The target was proline dipeptidase PepQ from Mycoplasmoidales.

Target sequence: MQLYEIKKSKFYSKVFEINSKAQVSKIIEDLKKQHKKASHICSAFVFRDDQGFLNSGYSDDKEPKGSAGLPLWNLISKHNLSNVLIVSIRYFGGVKLGKGPLMRAYLNSGKIALEAYLNN

Starting nanobody, numbered sequentially along the chain: QVQLQESGGGLVQAGGSLRLSCKASGIIFSDYVMTWYRQAPGKERELVALIIDADTSYTVDSVKGRFTISRDNVQNTVYLEMNNLKPEDTAVYYCNAKRFLSRVGYWGQGTQVTVSS

A model of the two together, with the target as the first chain:
């Protein structure tokens, strides 16, 4: 996973290739087991299923509404990505971020994960 | 024509420091993701660090806390500051420039870093 740090908060991110909602659910379940002390496990996804229907969604996982999953989903949409799940896992560092800086942190975490995914 | 010129490599003792530079020409530098790779003898080229903009960078775990990537968009230069160097850091270091999420980009010719015990 790729690490992005700001104001003592750590954001671990990764992109997964997916083609079903079952894969999304399994990946999130496994990450919850691996990251039991994480403050938030936020995500966004898009895929076309085997019938050609577009499926998408995001999760803020107890972050303020629209502050985590939505920035990640906007990355997917802006760049017309397909069959990807972006996950960003936050460990709170003791310094609160306002909503604007928090949205930027998740956005930057997602950008790093996407760039690393395409480089490898 | 796009050119990437790495410099700052050399021979250094373990625990020492080096600063690599990569000067770019022929691109709108601020529009490019700058990345450092390295390739040790007999190994595949591996990612070391990348910088999307001044506030958005990533360093792989093996060099975390020892290496810092930065950029100067006025000088069209990306840097890799390498501290507490170890023999396993010995490699040819390559600069790469590509647009965000592009699969194609430009490569420098590389600069050798050799860390002796």
């Amino acid at each position: 996973m790729q690490l992005y740090e700001i104001k003592k908060s750590k954001f671990y991110s990764k992109v997964f290739e997916i083609n079903s909602k079952a894969q999304v659910s399994k990946i999130i379940e496994d990450l919850k087991k691996q990251h039991k002390k994480a403050s938030h496990i936020c995500s966004a996804f898009v895929f076309r299923d085997d019938q050609g229907f577009l499926n998408s969604g995001y999760s803020d996982d107890k972050e303020p509404k629209g502050s985590a999953g939505l920035p990640l989903w906007n990355l997917i949409s802006k760049h017309n990505l397909s069959n990807v799940l972006i996950v960003s896992i936050r460990y709170f560092g003791g310094v609160k971020l306002g909503k604007g800086p928090l949205m930027r942190a998740y956005l930057n975490s997602g950008k790093i994960a996407l760039e690393a995914y395409l480089n490898n | 024509q796009v050119q990437l010129q790495e410099s700052g490599g050399g021979l250094v003792q373990a625990g020492g420091s080096l600063r690599l530079s990569c000067k770019a020409s022929g691109i709108i530098f601020s529009d490019y993701v700058m990345t450092w790779y390295r390739q040790a003898p007999g190994k595949e080229r591996e990612l070391v660090a990348l910088i999307i903009d001044a506030d958005t960078s990533y360093t792989v775990d093996s060099v975390k806390g020892r290496f810092t990537i930065s950029r100067d968009n006025v000088q069209n230069t990306v840097y890799l500051e390498m501290n507490n160097l170890k023999p396993e850091d010995t490699a040819v270091y390559y600069c790469n420039a590509k647009r965000f999420l592009s699969r194609v980009g430009y490569w420098g010719q590389g600069t050798q870093v050799t860390v002796s015990s």

All structures and changes in binding described here were computed, not measured.

The first mutant, T to M at position 56 in CDR2, was predicted to leave the binder better able to bind the target. Threonine had hydrogen-bonded to target N108 and rested against N108 and I112. Methionine gave up that bond but kept both neighbours and also reached target Y4 and K111, suggesting that a long nonpolar side chain covered this patch better. Binder D55 gained a hydrogen bond to target Y4, and binder L47 and L50 met target N119, while binder Y58 and K64 lost touch with target I112 and L3, respectively. This mutant became the running best.

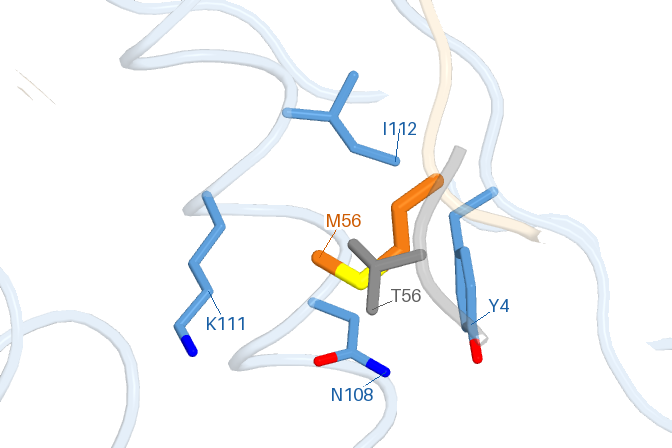
T to M at position 56, with the old side chain in gray, the new one in orange and target Y4, N108, K111 and I112 in blue. Here and below, any dashes link polar atoms that lie close in one sampled model; the text goes by what most predictions agree on, which may be fewer bonds.

With the running best as the baseline, L to M at position 50 in CDR2 sharply lowered predicted affinity. Leucine had lain against target E115 and N119, whereas methionine touched only E115. Both are nonpolar, so leucine's branched shape may have mattered.

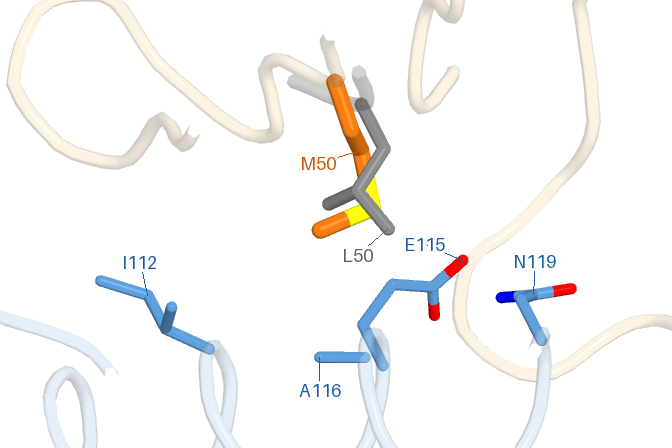
L to M at position 50, beside target I112, E115, A116 and N119.

With I to E at position 52 in CDR2, modelled binding suffered greatly. Isoleucine had sat against target K111, I112 and E115, and the mutant could not be placed reliably on the target. A carboxylate was probably ill suited to a site next to nonpolar I112 and acidic E115.

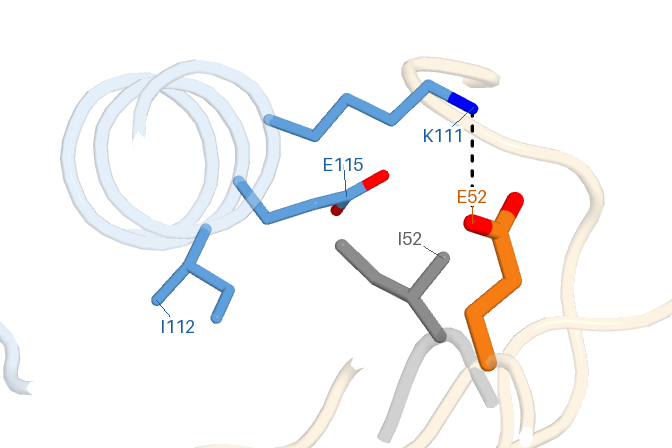
I to E at position 52, beside target K111, I112 and E115.

Once M to Q at position 56 was made, the computed interaction was severely undermined. Glutamine stayed against target Y4 and N108 and hydrogen-bonded to the N108 backbone, but lost K111 and I112, although binder Y58 regained target I112. The new polar bond apparently did not repay the loss of methionine's nonpolar contact.

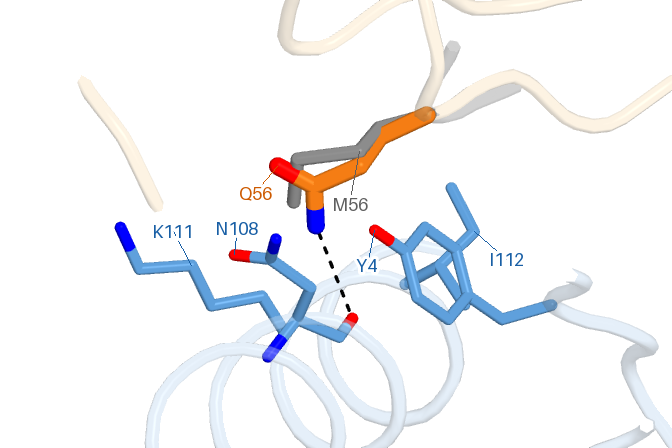
M to Q at position 56, with target Y4, N108, K111 and I112.

Recognition of the target was expected to deteriorate markedly should I to T at position 52 be made. No dependable bound arrangement emerged. Threonine is branched like isoleucine but smaller and more polar, so it may have filled the space against target K111, I112 and E115 poorly.

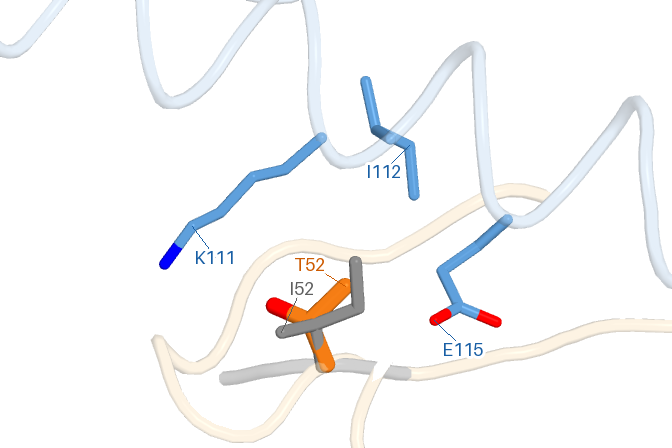
I to T at position 52, with target K111, I112 and E115.

In the mutant with Y to D at position 58 in CDR2, predicted recognition was better. Tyrosine had touched target Q2 and A116, while aspartate let go of A116 and added a hydrogen bond to its contact with Q2. Binder L50 also shifted from target N119 to A116. A short hydrogen-bond acceptor plausibly suited the glutamine amide better than a bulky ring did. D58 joined M56 in the running best.

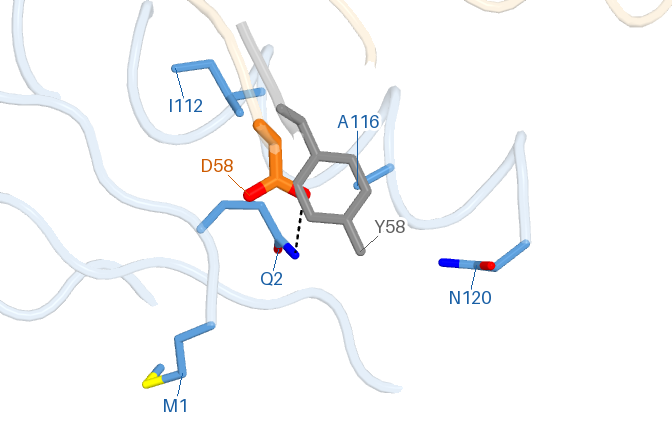
Y to D at position 58, near target M1, Q2, I112, A116 and N120.

The replacement K to R at position 98 in CDR3 was predicted to leave the binder less able to bind. Lysine had only grazed target E115 and N119 in the running best, and arginine formed a hydrogen bond to N119. With the charge kept and a bond gained, the contacts did not explain the decline.

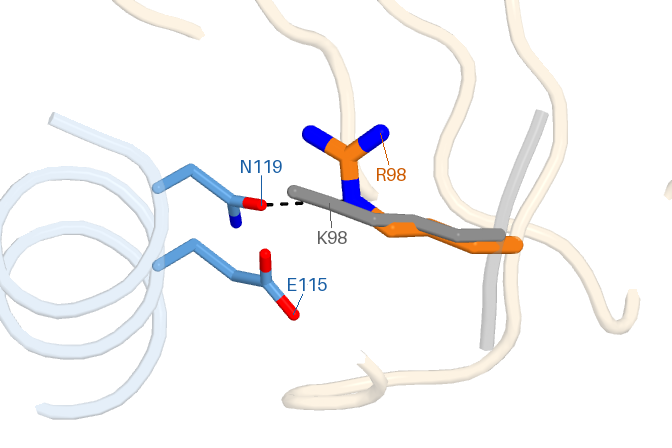
K to R at position 98, near target E115 and N119.

Relative to the running best, L to N at position 50 greatly lowered computed affinity. Leucine had been lying against target E115 and A116, and the mutant had no trustworthy placement. Asparagine is close to leucine in size, which pointed to its polar amide as a poor substitute for a hydrocarbon surface.

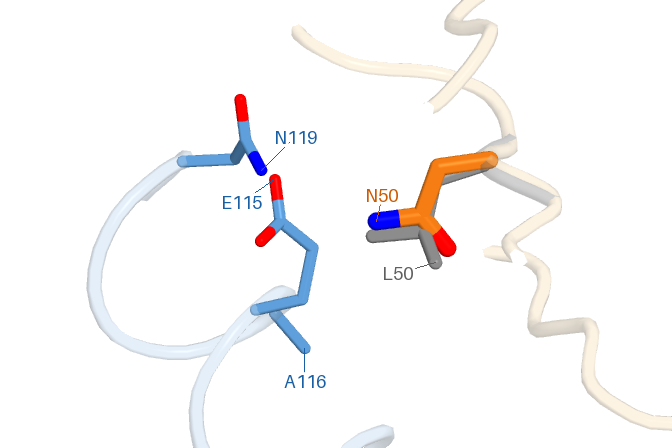
L to N at position 50, laid onto the earlier design's pose, with target E115, A116 and N119.

In the case of M to V at position 56, predicted binding suffered heavily. Valine retained target N108 and I112 but did not reach Y4 or K111. Binder D55 lost its hydrogen bond to target Y4, and binder L47 and I52 parted from target N119 and E115, respectively, though binder D58 gained a hydrogen bond to the backbone of target L3. The position seemed to need length as well as nonpolar character.

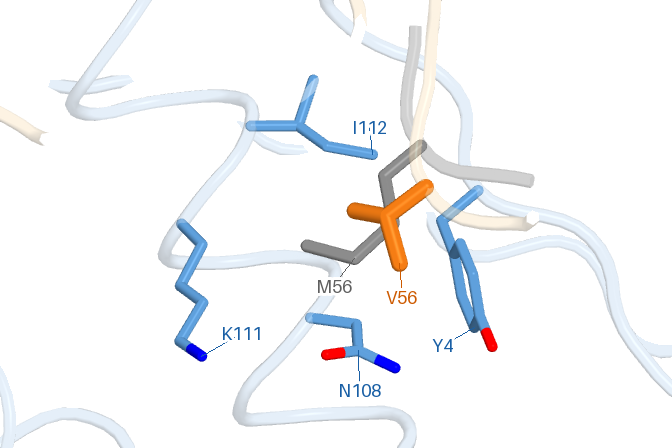
M to V at position 56, beside target Y4, N108, K111 and I112.

After I to L at position 52 was made, the modelled interaction was preserved much as in the running best. Leucine held target K111 and E115 but not I112. An aliphatic side chain of the same size was apparently enough, even with different branching. The running best kept I52.

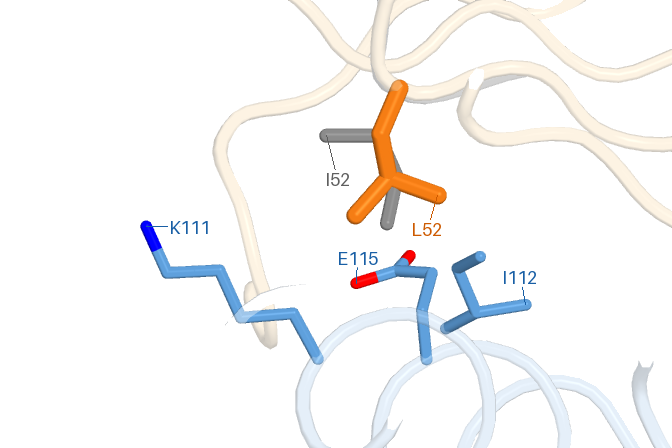
I to L at position 52, beside target K111, I112 and E115.

The prediction for F to S at position 100 in CDR3 was that recognition would deteriorate steeply. The phenyl ring had leaned on target H79, K111 and E115, and with serine the binding geometry was uncertain. A small hydroxyl side chain presumably could not replace the ring's broad contact with these helical residues.

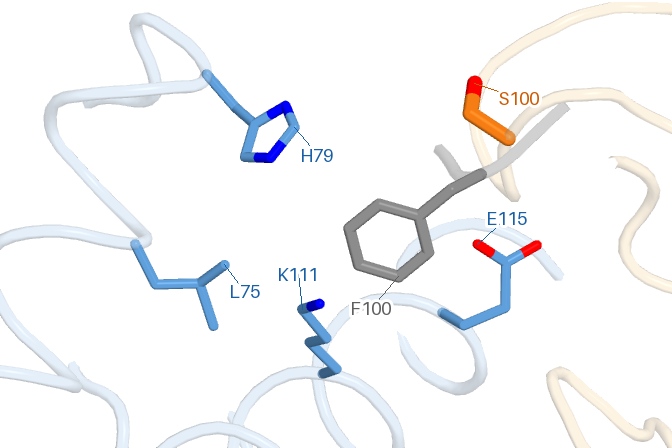
F to S at position 100, laid onto the earlier design's pose, with target L75, H79, K111 and E115.

In the mutant with L to I at position 101 in CDR3, computed recognition was far poorer. Leucine had nestled among target H79, L114 and L118, with its backbone hydrogen-bonded to target E115. The mutant gave no reliable complex to inspect, but branching nearer the backbone may have spoiled a close fit or disturbed that bond.

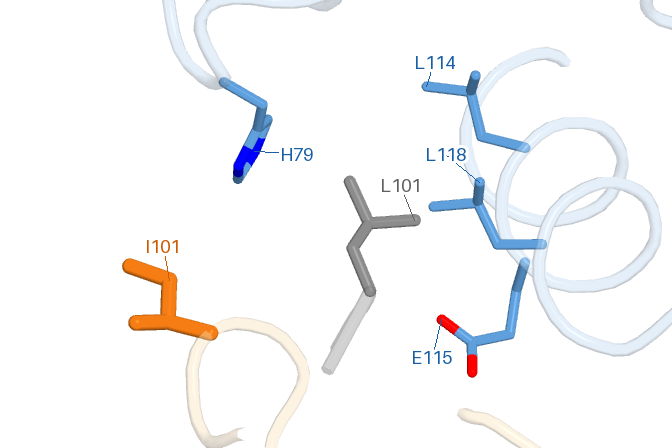
L to I at position 101, laid onto the earlier design's pose, with target H79, L114, E115 and L118.

The replacement L to G at position 50 was predicted to leave the binder far less able to bind. It removed the side chain that had met target E115 and A116, and the mutant could not be positioned with confidence. Glycine probably left a gap and may also have loosened the backbone.

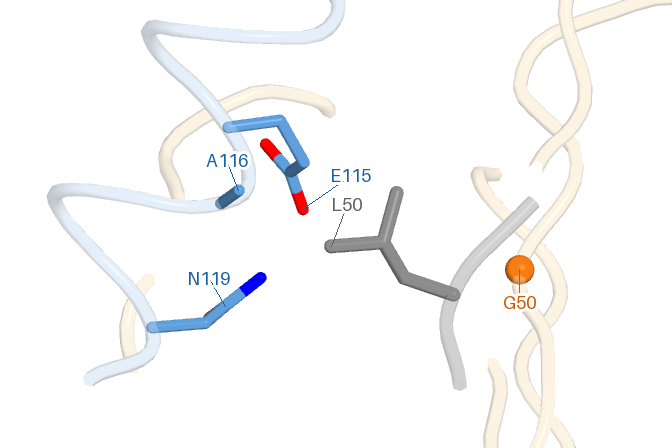
L to G at position 50, near target E115, A116 and N119.

Against the running best, L to R at position 50 lowered predicted affinity. Arginine still touched target E115 and A116, and target N119 gained a contact with binder K98 and a backbone hydrogen bond from binder S102. However, N119 lost its hydrogen bond to binder Y37 and its contact with binder L47, and binder I52 left target K111. Arginine's hydrocarbon stem may have partly stood in for leucine while its large charged tip unsettled the neighbours.

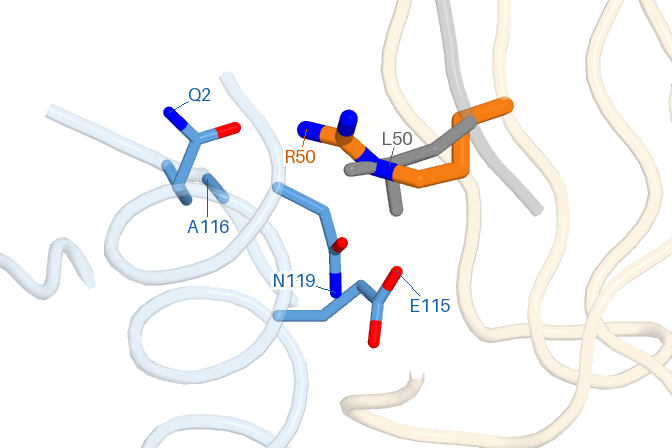
L to R at position 50, near target Q2, E115, A116 and N119.

With T to L at position 35 in CDR1, modelled binding improved. Threonine had made no consistent contact with the target, whereas leucine reached target N119. The longer nonpolar side chain likely filled unused space beside that residue without costing other contacts. L35 was carried forward with M56 and D58.

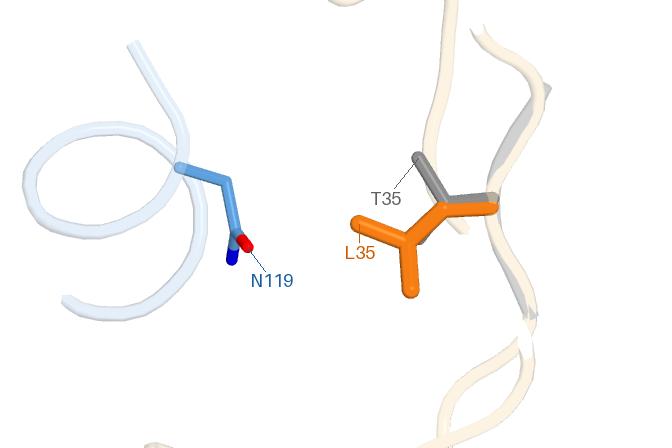
T to L at position 35, beside target N119.

Once V to T at position 33 in CDR1 was made, the predicted interaction stayed about as in the running best. Threonine kept valine's contact with target E115 and added a hydrogen bond to it, while binder K98 settled against target N119. The bond may only have offset the cost of taking a hydroxyl out of water. V33 was retained.

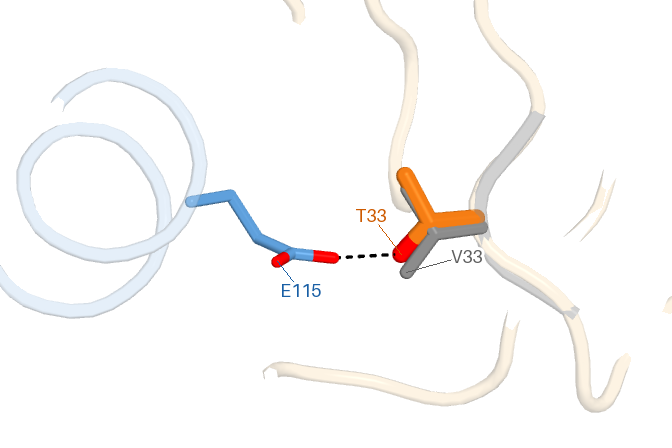
V to T at position 33, beside target E115.

Recognition was expected to deteriorate greatly should S to D at position 57 in CDR2 be made. Serine had only brushed target L3 and I112, and no convincing complex was obtained with aspartate. Such light contacts did not explain so large a loss, although a charge near these nonpolar residues, between binder D55 and D58, may have been unfavorable.

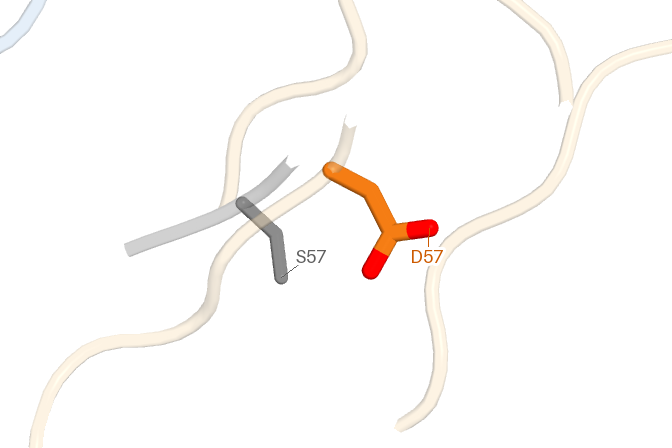
S to D at position 57, with no target residue close enough to be drawn.

The best design overall combined T to L at position 35, T to M at position 56 and Y to D at position 58. It was predicted to bind far better than the starting nanobody, and its interface was modelled with confidence.

Final sequence: QVQLQESGGGLVQAGGSLRLSCKASGIIFSDYVMLWYRQAPGKERELVALIIDADMSDTVDSVKGRFTISRDNVQNTVYLEMNNLKPEDTAVYYCNAKRFLSRVGYWGQGTQVTVSS

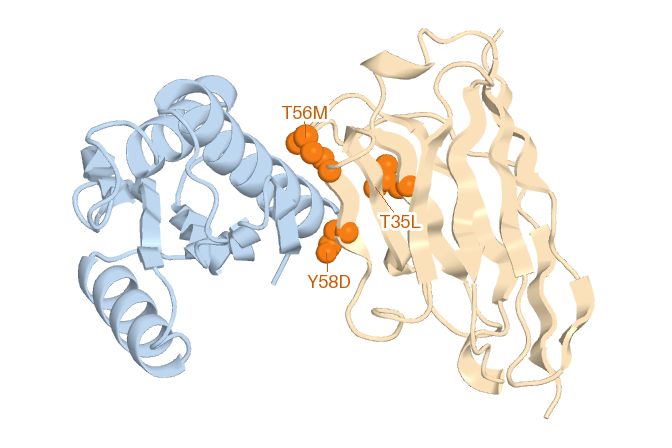
The whole final complex, with the target in pale blue, the binder in pale orange and the side chains that differ from the start as orange spheres.

The predictions favored a binder that laid well-fitted nonpolar side chains along the target's helical stretch from N108 to N119. In CDR2, this meant leucine at position 50 against target E115 and A116, isoleucine or leucine at 52 against target K111 and E115, and a long methionine at 56 spanning target Y4, N108, K111 and I112. In CDR3, it meant phenylalanine at 100 against target L75, H79, K111 and E115, and leucine at 101 against target H79, L114, E115 and L118. Leucine at 35 joined framework L47 beside target N119, and either valine or threonine at 33 suited target E115.

Polar contacts surrounded this core in the final model. Binder D55 and D58 hydrogen-bonded to target Y4 and Q2, respectively, on the N-terminal strand. Binder Y37 and K98 hydrogen-bonded to target N119, and K98 also formed a salt bridge with target E115.

The predictions disfavored polar residues at binder position 52, shorter or more polar ones at 56, serine at 100, aspartate at 57 and every alternative tried at 50. They also argued against assuming that a conservative replacement is safe, as with isoleucine at 101 or arginine at 98, and against giving up nonpolar coverage of the helix for an added hydrogen bond.